# Interface mutations in a minibinder against a DUF6314 domain-containing protein

The target is a DUF6314 domain-containing protein from Candidatus Pelagibacteraceae, and the sequence used may be a single domain of it. The site comprises several β-strands and their neighbouring loops.

Target sequence: MSKIKYLKGNWIVKKTIDKNTSIKGRCFIKNISKHYYELKEDVKTKINNQLILGHQLFKIFELGNDLIFYYSTDQLKNNLLYKFDRKKNCRSFFFCKKDLYIANFKIISNNFFTIYTKIKGPKKNLNIFAKYYRTI

Starting binder, 72 residues: NEEEEKVKKLVKQMKELFQNFLKELKKEKKSIEIEVILYLVSLKKNAGKIKTLEEAEIASKVLVPFIKHFQQ

Predicted starting complex, target first:
């Protein structure tokens, strides 16, 4: 069973999209209250040789056997992105605006975890492998 | 042929608009949502697969409004 409480702290994140595009940056996970965590990412990538900066805030809730991720937009909307069923190998299966997100969350150790996401749909067709390495 | 030349012209115009948009993001040092980055990666991937005039026109009709809306 995945225990998100042991993942608090600072992380380096490295993401690969379809083995071609690399996204790298920092991630901070903090406990806001019982069963509620925030994960903030600040990243950079190159698209057509242009440096592009990115950010993301996940609001993470533990609810029964579910580990639920909402991403917050700059417009203060909370959008469901993942619903990991901790009884079924932390897999998530979710539609977002007709794009299907199939994802898997794996805690390998207190210092290393991964999120694999496959997106299939009219707007996005991508495979994203995200690796998170703890820093001090 | 004439259709093939129209496709090449539209694809070239879309790629130029896309590249100029990326340059503006870099110049402004503006951080964007990762979901937007994923969409940009997908748009680039799909642009490389355009073969017909219908595909090129549809892609152009999606790209131009997206860029204008984001720049406001």
């Amino acid at each position: 069973m995945s225990k998100i409480k042991y993942l608090k702290g600072n992380w380096i994140v490295k993401k690969t999209i379809d083995k071609n595009t690399s996204i790298k940056g920092r991630c901070f996970i903090k406990n806001i209250s019982k069963h509620y965590y925030e994960l903030k990412e600040d990243v950079k990538t190159k698209i057509n040789n242009q440096l592009i900066l990115g950010h993301q805030l996940f609001k993470i809730f533990e609810l029964g056997n579910d580990l639920i991720f909402y991403y917050s937009t700059d417009q203060l909307k909370n959008n469901l992105l993942y619903k990991f069923d901790r009884k079924k190998n932390c897999r998530s299966f979710f539609f977002c605006k007709k794009d299907l997100y199939i994802a898997n969350f794996k805690i390998i150790s207190n210092n290393f975890f991964t999120i694999y996401t496959k997106i299939k749909g009219p707007k996005k067709n991508l495979n994203i492998f995200a690796k998170y390495y703890r820093t001090i | 042929n004439e259709e093939e030349e129209k496709v090449k012209k539209l694809v070239k115009q879309m790629k130029e608009l896309f590249q100029n948009f990326l340059k503006e993001l870099k110049k402004e040092k503006k951080s964007i949502e990762i979901e937007v980055i994923l969409y940009l990666v997908s748009l680039k991937k799909n642009a490389g697969k355009i073969k017909t005039l219908e595909e090129a026109e549809i892609a152009s009709k999606v790209l131009v409004p997206f860029i204008k809306h984001f720049q406001q």

All structures and changes in binding described here are computed, not measured. Each variant is built on and compared with the template, the best design so far, and its mutations are carried forward only where stated.

## The contact helices and their connecting loop

Our model estimates that E33D/I34K/V41I greatly diminishes binding. In the template, binder E33 lies against target T73 and D74, binder I34 against target V43, H55 and Q56, and binder V41 against target I17. The variant cannot be placed reliably. Burying a lysine charge near target V43 is a plausible cause, although that mutation is not isolated.

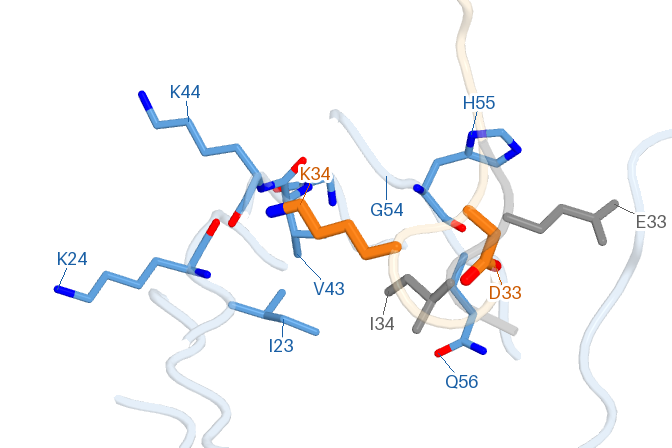
I34K and E33D, overlaid on the template pose near target V43, H55 and Q56, with old side chains gray, new ones orange and target residues blue. In every panel, a dashed line is a polar contact in that particular model; some don't hold up in repeat predictions, and the text doesn't count them.

For L22F/Y39F, the prediction is much weaker binding than the template's. In helix 1, F22 meets the same target residues as the leucine (I47, N48, Q50 and I52), while position 39 in helix 2 stays marginal. Binder K26 and L40 lose their contacts with target Q50 and I47, respectively, suggesting that the larger ring at 22 disturbs nearby packing.

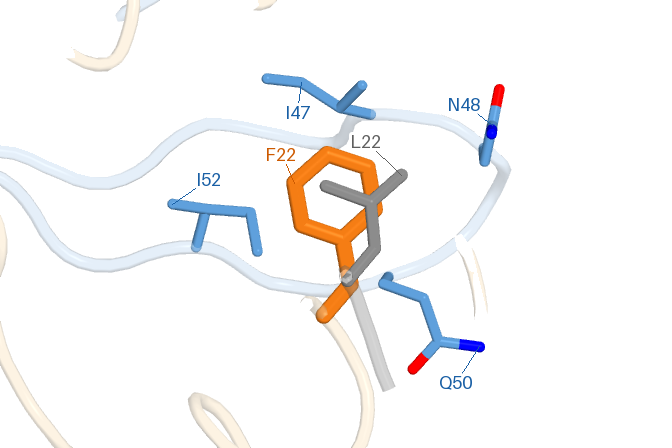
L22F beside target I47, N48, Q50 and I52.

In terms of predicted binding, I37F/K44E makes the binder far inferior to the template. In helix 2, I37 originally rests on target T45 and I52, and K44 hydrogen-bonds to target N48. No dependable pose emerges for the variant, so crowding by the phenylalanine and loss of the lysine's hydrogen bond remain conjectures.

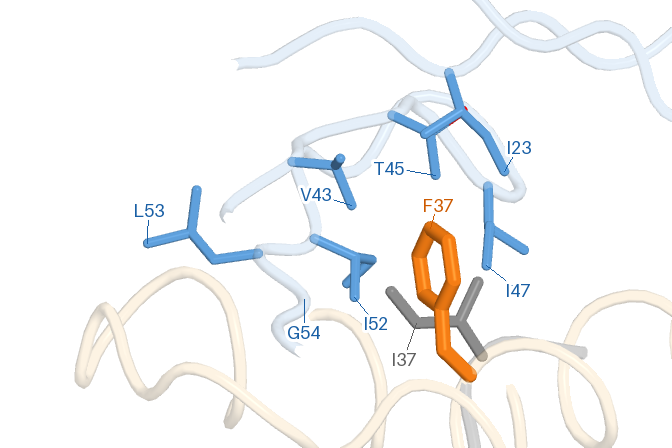
I37F among target V43, T45, I47 and I52.

The binder with Q19K/K26F/L38W is expected to underperform the template. K19 gives up the glutamine's hydrogen bonds to target N48, and position 26 shifts from target Q50 to L51. W38 keeps the leucine's contacts with target I17, L126 and I128 and adds I23 and I119, but binder S42 loses its bond to the target K123 backbone. The extra hydrophobic contact apparently fails to repay the polar losses.

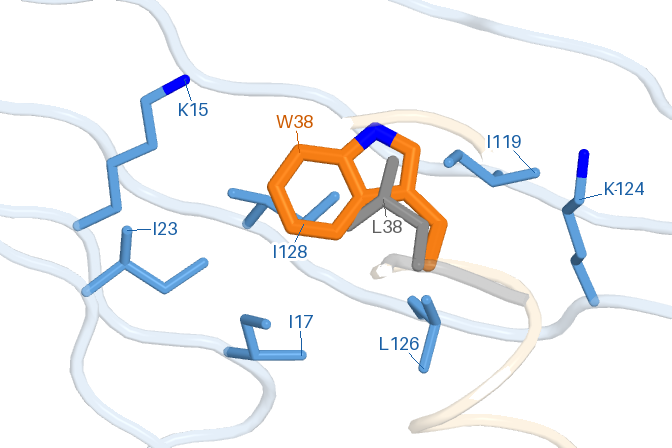
L38W among target I17, I23, I119, L126 and I128.

The computed effect of E35S/S42T/K44Q on binding is negative. In helix 2, E35 forms a hydrogen bond with target Y101 and a salt bridge with target K124, whereas the shorter serine bonds only to target Y71. T42 loses the bond to the target K123 backbone, while Q44 still bonds to target N48. The losses at 35 and 42 are thus the likelier causes.

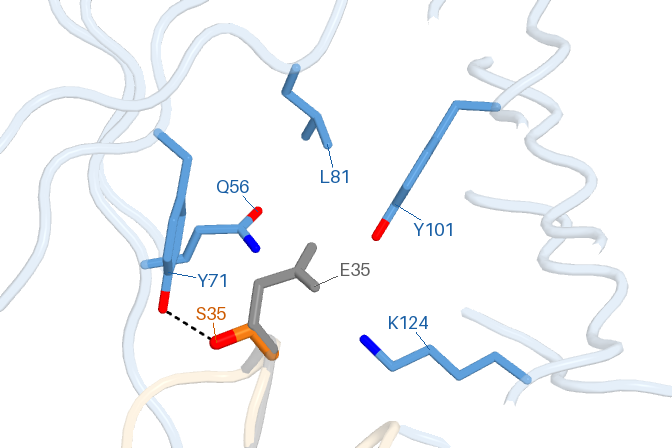
E35S near target Y71, Y101 and K124.

Carrying L22E/E35S, the binder is predicted to attach much less firmly. S35 again falls short of target Y101 and K124. E22 leaves target I52 and hydrogen-bonds to target N48, which loses its bonds to binder Q19. A carboxylate probably suits this partly hydrophobic patch less well than leucine does.

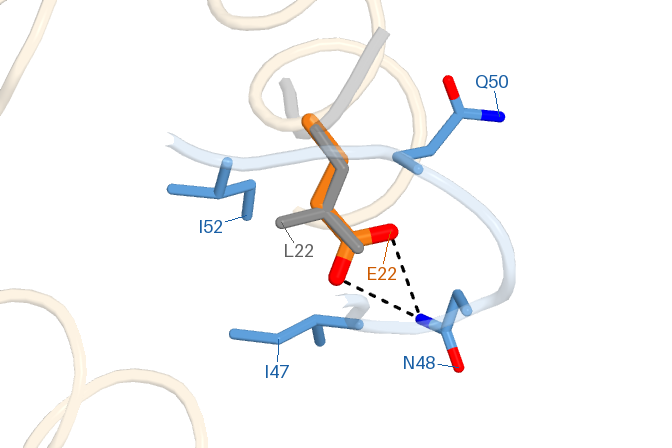
L22E beside target I47, N48, Q50 and I52.

Our model estimates that I37L/L38A sharply reduces binding. L37 retains target T45 and I52 and adds I23, while A38 retains target I17 and I128 but loses L126. Binder Q19 and E33 also lose bonds to the target backbone. The alanine may leave a gap, or the differently branched leucine may shift helix 2.

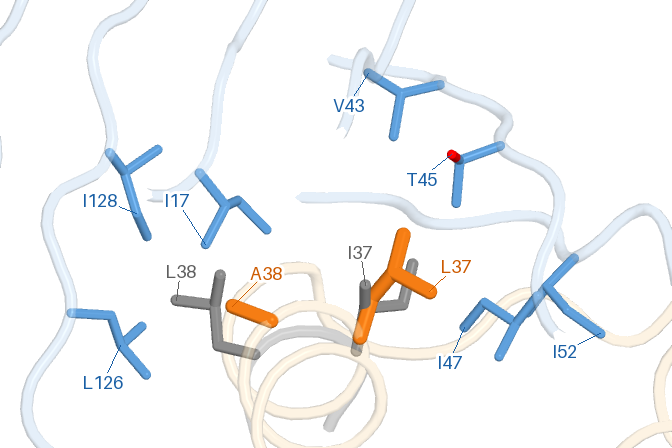
I37L and L38A facing target I17, T45, I52, L126 and I128.

For Q19N/Y39F, predicted binding is essentially unchanged. The shorter amide of N19 still hydrogen-bonds to target N48, though no longer to its backbone, and either ring at 39 only grazes target K123 and K124. This tolerance of Y39F points to L22F as the likely liability in the earlier pair.

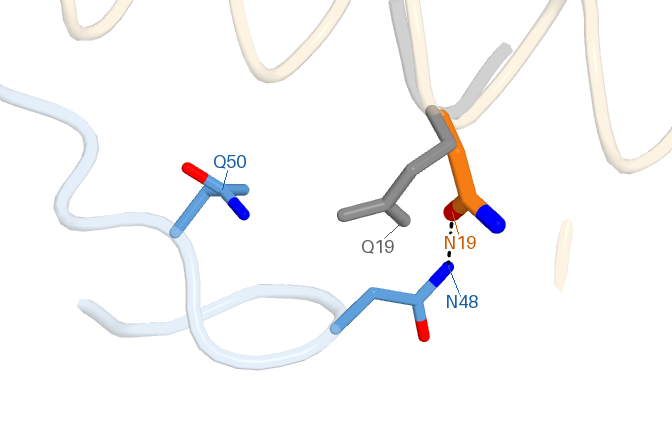
Q19N near target N48 and Q50.

## The binder loop and its flanks

In terms of modelled binding, L25D/K30M leaves the binder far inferior to the template. L25 in helix 1 originally covers target I52, whereas K30 in the loop only brushes target L53. The variant has no trustworthy pose, but exchanging a hydrophobic contact for a charge at 25 is the more plausible cause.

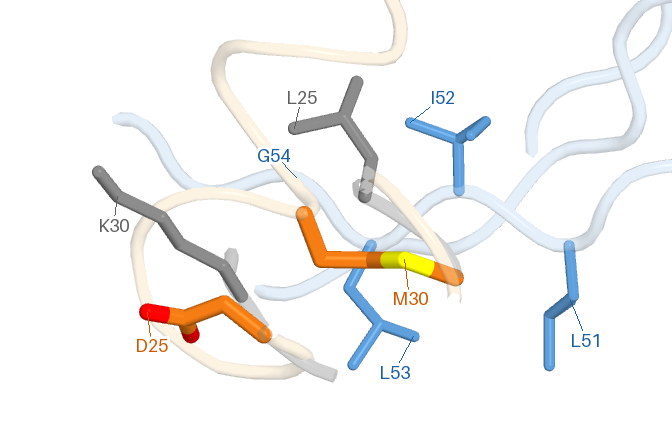
L25D and K30M, overlaid on the template pose near target L51, I52 and L53.

The binder with K29I/E33R is predicted to underperform the template. Loop position 29 remains peripheral. R33 removes a like-charge pairing with target D74, but also forfeits the glutamate's packing against target T73 and D74 and its bond to the D74 backbone. Binder E35 loses its bond to target Y101 as well. A complementary charge seems of little use when the side chain does not settle against its partner.

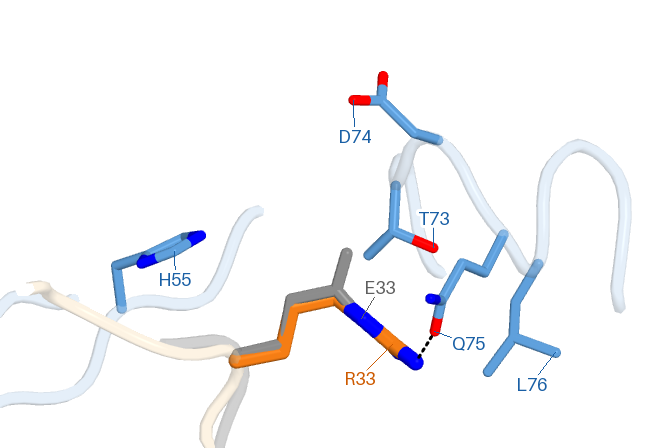
E33R near target H55, T73 and D74.

The computed effect of K26E/E33D on binding is positive, and this variant becomes the template. E26 keeps the lysine's contact with target Q50 and adds packing against target L51, along with a hydrogen bond to its backbone. The shorter D33 trades target D74 for hydrogen bonds to target Y71, T73 and, through a backbone contact, Q75. Both the new bonds and reduced charge repulsion may contribute. E33D now looks an unlikely cause of the first variant's decline.

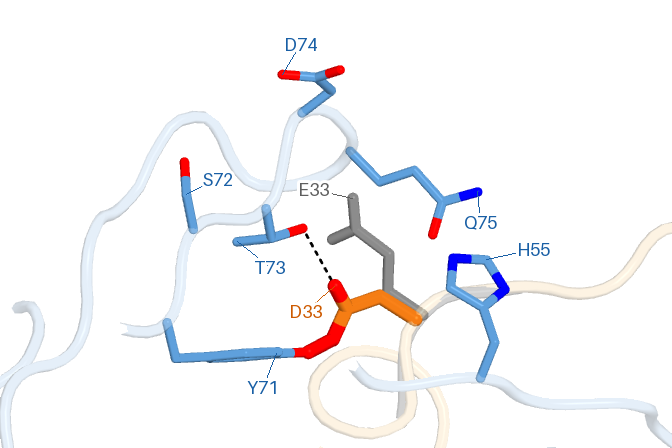
E33D beside target Y71, T73, D74 and Q75.

Carrying I32T/E35Y/I37Q, the binder is expected to attach far less firmly than the new template. There, binder I32 pairs with the backbone of target L53 and H55, binder I32 and I37 both contact target I52, and binder E35 bonds to target Y101. The variant's placement is uncertain. Making both isoleucines polar may undermine the packing around target I52, and tyrosine may be too bulky at 35.

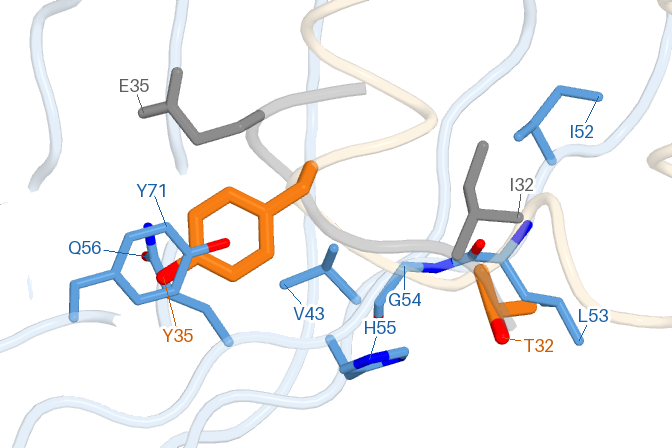
E35Y and I32T, overlaid on the template pose near target I52, L53, H55 and Y71.

Our model estimates that L22I/E26L greatly diminishes binding. I22 touches target Q50 and I52 but loses I47 and N48, while L26 stays against target Q50 and L51 without the backbone hydrogen bond. Hydrophobicity alone appears insufficient, as shape may matter at 22 and hydrogen bonding at 26.

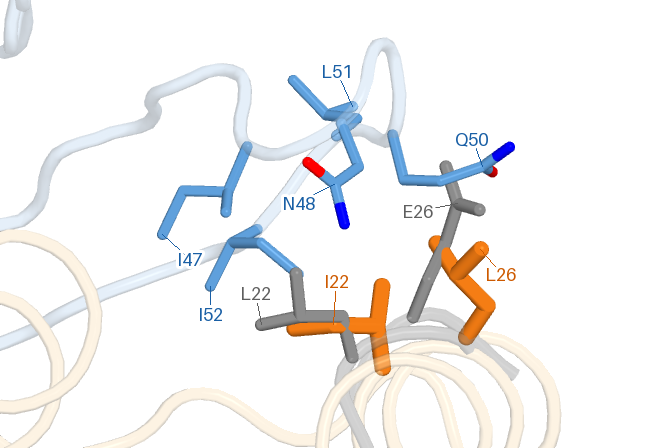
L22I and E26L along target I47, N48, Q50, L51 and I52.

For E26K/E35S, the prediction is weaker binding. Restoring lysine at 26 removes the contacts with target L51, and S35 gives up target Y71 and Y101, merely skimming T73 and K124. Either loss could account for the decline.

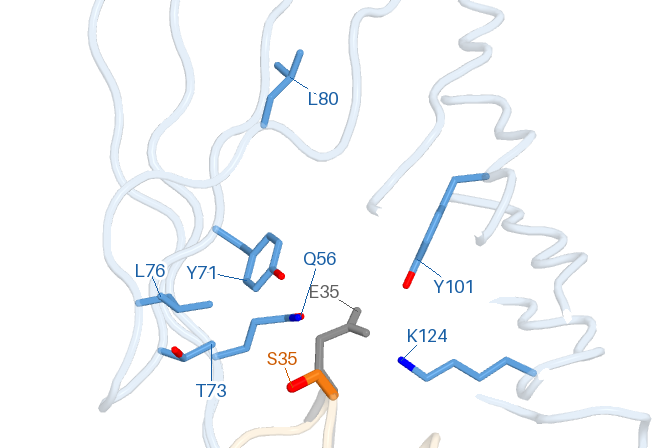
E35S near target Y71, T73, Y101 and K124.

## Helix 2 and its surroundings

In terms of predicted binding, I32V/L38K/S60Y leaves the binder roughly on par with the template. V32 loses target I52 but preserves the backbone pairing with target L53 and H55. K38 keeps target I128 and exchanges I17 and L126 for K124, so its long aliphatic stem may partly substitute for leucine. Position 60, in helix 3, makes no persistent target contact in either form.

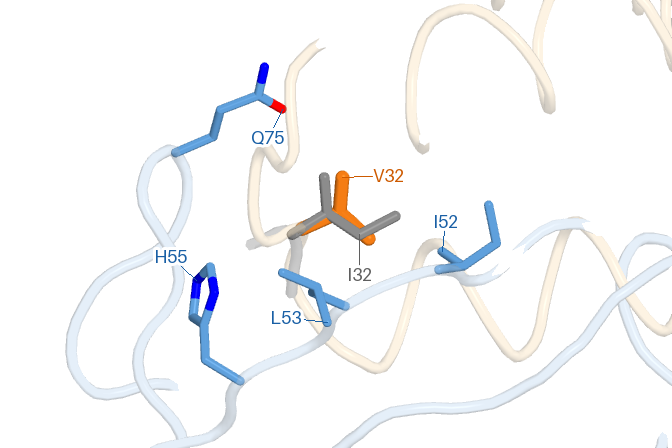
I32V beside target I52, L53 and H55.

The binder with D33Y/K44E is expected to underperform the template. Y33 lies against target H55 and T73 and bonds to the target D74 backbone, but lacks the aspartate's bonds to target Y71, T73 and Q75. E44 loses the lysine's bond to target N48. Poorer hydrogen bonding at either site may be responsible.

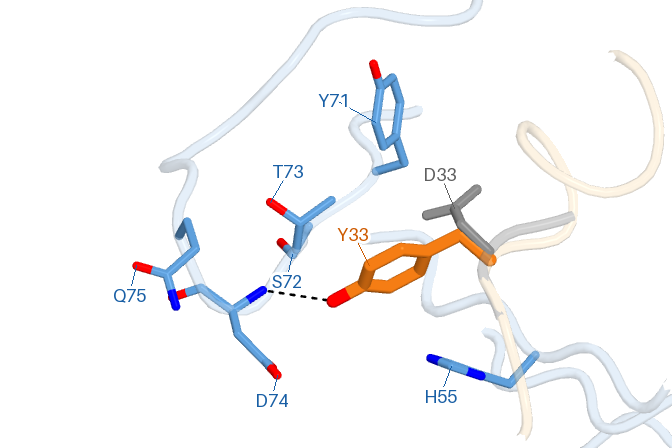
D33Y near target H55, Y71, T73 and D74.

The computed effect of Q13K/V36Y on binding is about neutral. Position 13 in helix 1 stays out of steady contact with the target. In helix 2, Y36 replaces the valine's contact with target L76 by packing against target Q75 and bonding to its backbone, apparently an even exchange.

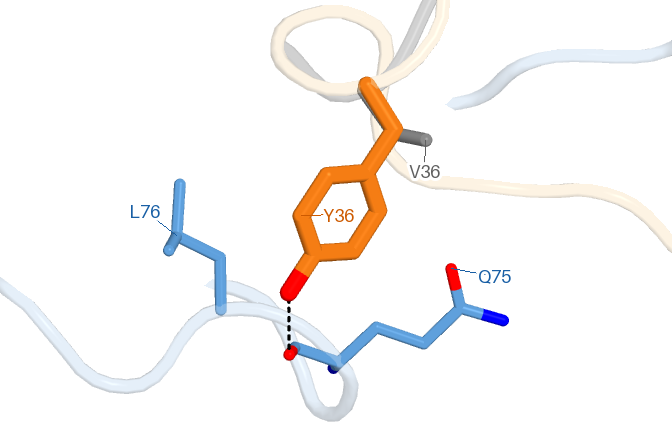
V36Y beside target Q75 and L76.

Carrying F18H/D33P/I34F, the binder is predicted to attach more firmly, and the variant becomes the template. F34 retains target V43, Q56 and the backbone bond to H55, and its larger ring also reaches target K15 and I23. P33 rests on target H55 without the aspartate's hydrogen bonds, and H18 in helix 1 largely releases target I47. Binder Y39 gains a bond to target K124 and binder V41 reaches target T21, while binder E35 loses target Y101. Fuller packing at 34, perhaps with a loop stiffened by proline, may outweigh the losses, but none of these mutations is tested alone.

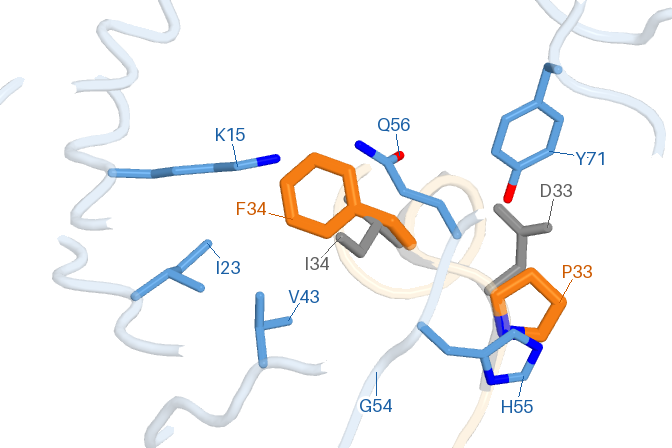
I34F and D33P among target K15, I23, V43, H55 and Q56.

## The whole interface

The best design overall carries F18H/K26E/E33P/I34F relative to the start. It is predicted to bind better than the starting binder, and its interface is modelled with confidence.

Final sequence: NEEEEKVKKLVKQMKELHQNFLKELEKEKKSIPFEVILYLVSLKKNAGKIKTLEEAEIASKVLVPFIKHFQQ

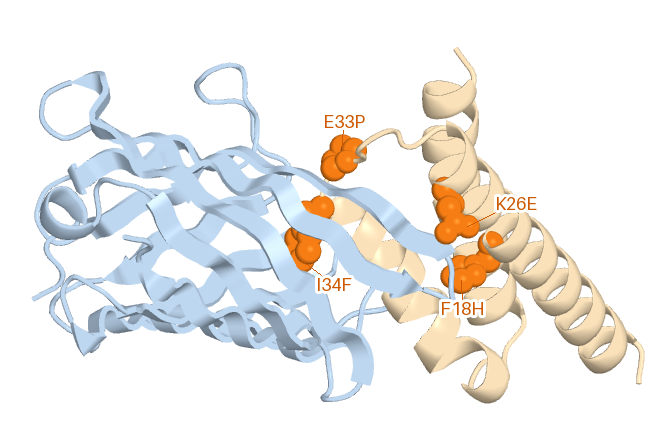
The final complex, with the target pale blue, the binder pale orange and side chains that differ from the start shown as orange spheres.

The predictions favor a binder that pairs its backbone at positions 32 and 34 with target L53 and H55 and surrounds that pairing with well-fitted hydrophobic side chains. Because every variant combines mutations, the individual preferences are inferences. Binder L22, L25 and I37 cover target I52, with L22 also meeting target I47, and phenylalanine at 34 spans target I23 and V43. Position 32 accepts isoleucine or valine. Position 38 accepts leucine or lysine against target I128, whereas variants with alanine or tryptophan there fare worse.

Around this core, the predictions favor glutamate at 26 for the target L51 backbone, glutamate at 35 beside target Y71, and an amide at 19 with lysine at 44 for target N48. Position 33 appears to suit a compact residue such as proline or aspartate. The changes to avoid are a charge at 22, 25 or 34, altered shape or polarity at 22 or 37, arginine or tyrosine at 33, serine or tyrosine at 35, and glutamate at 44.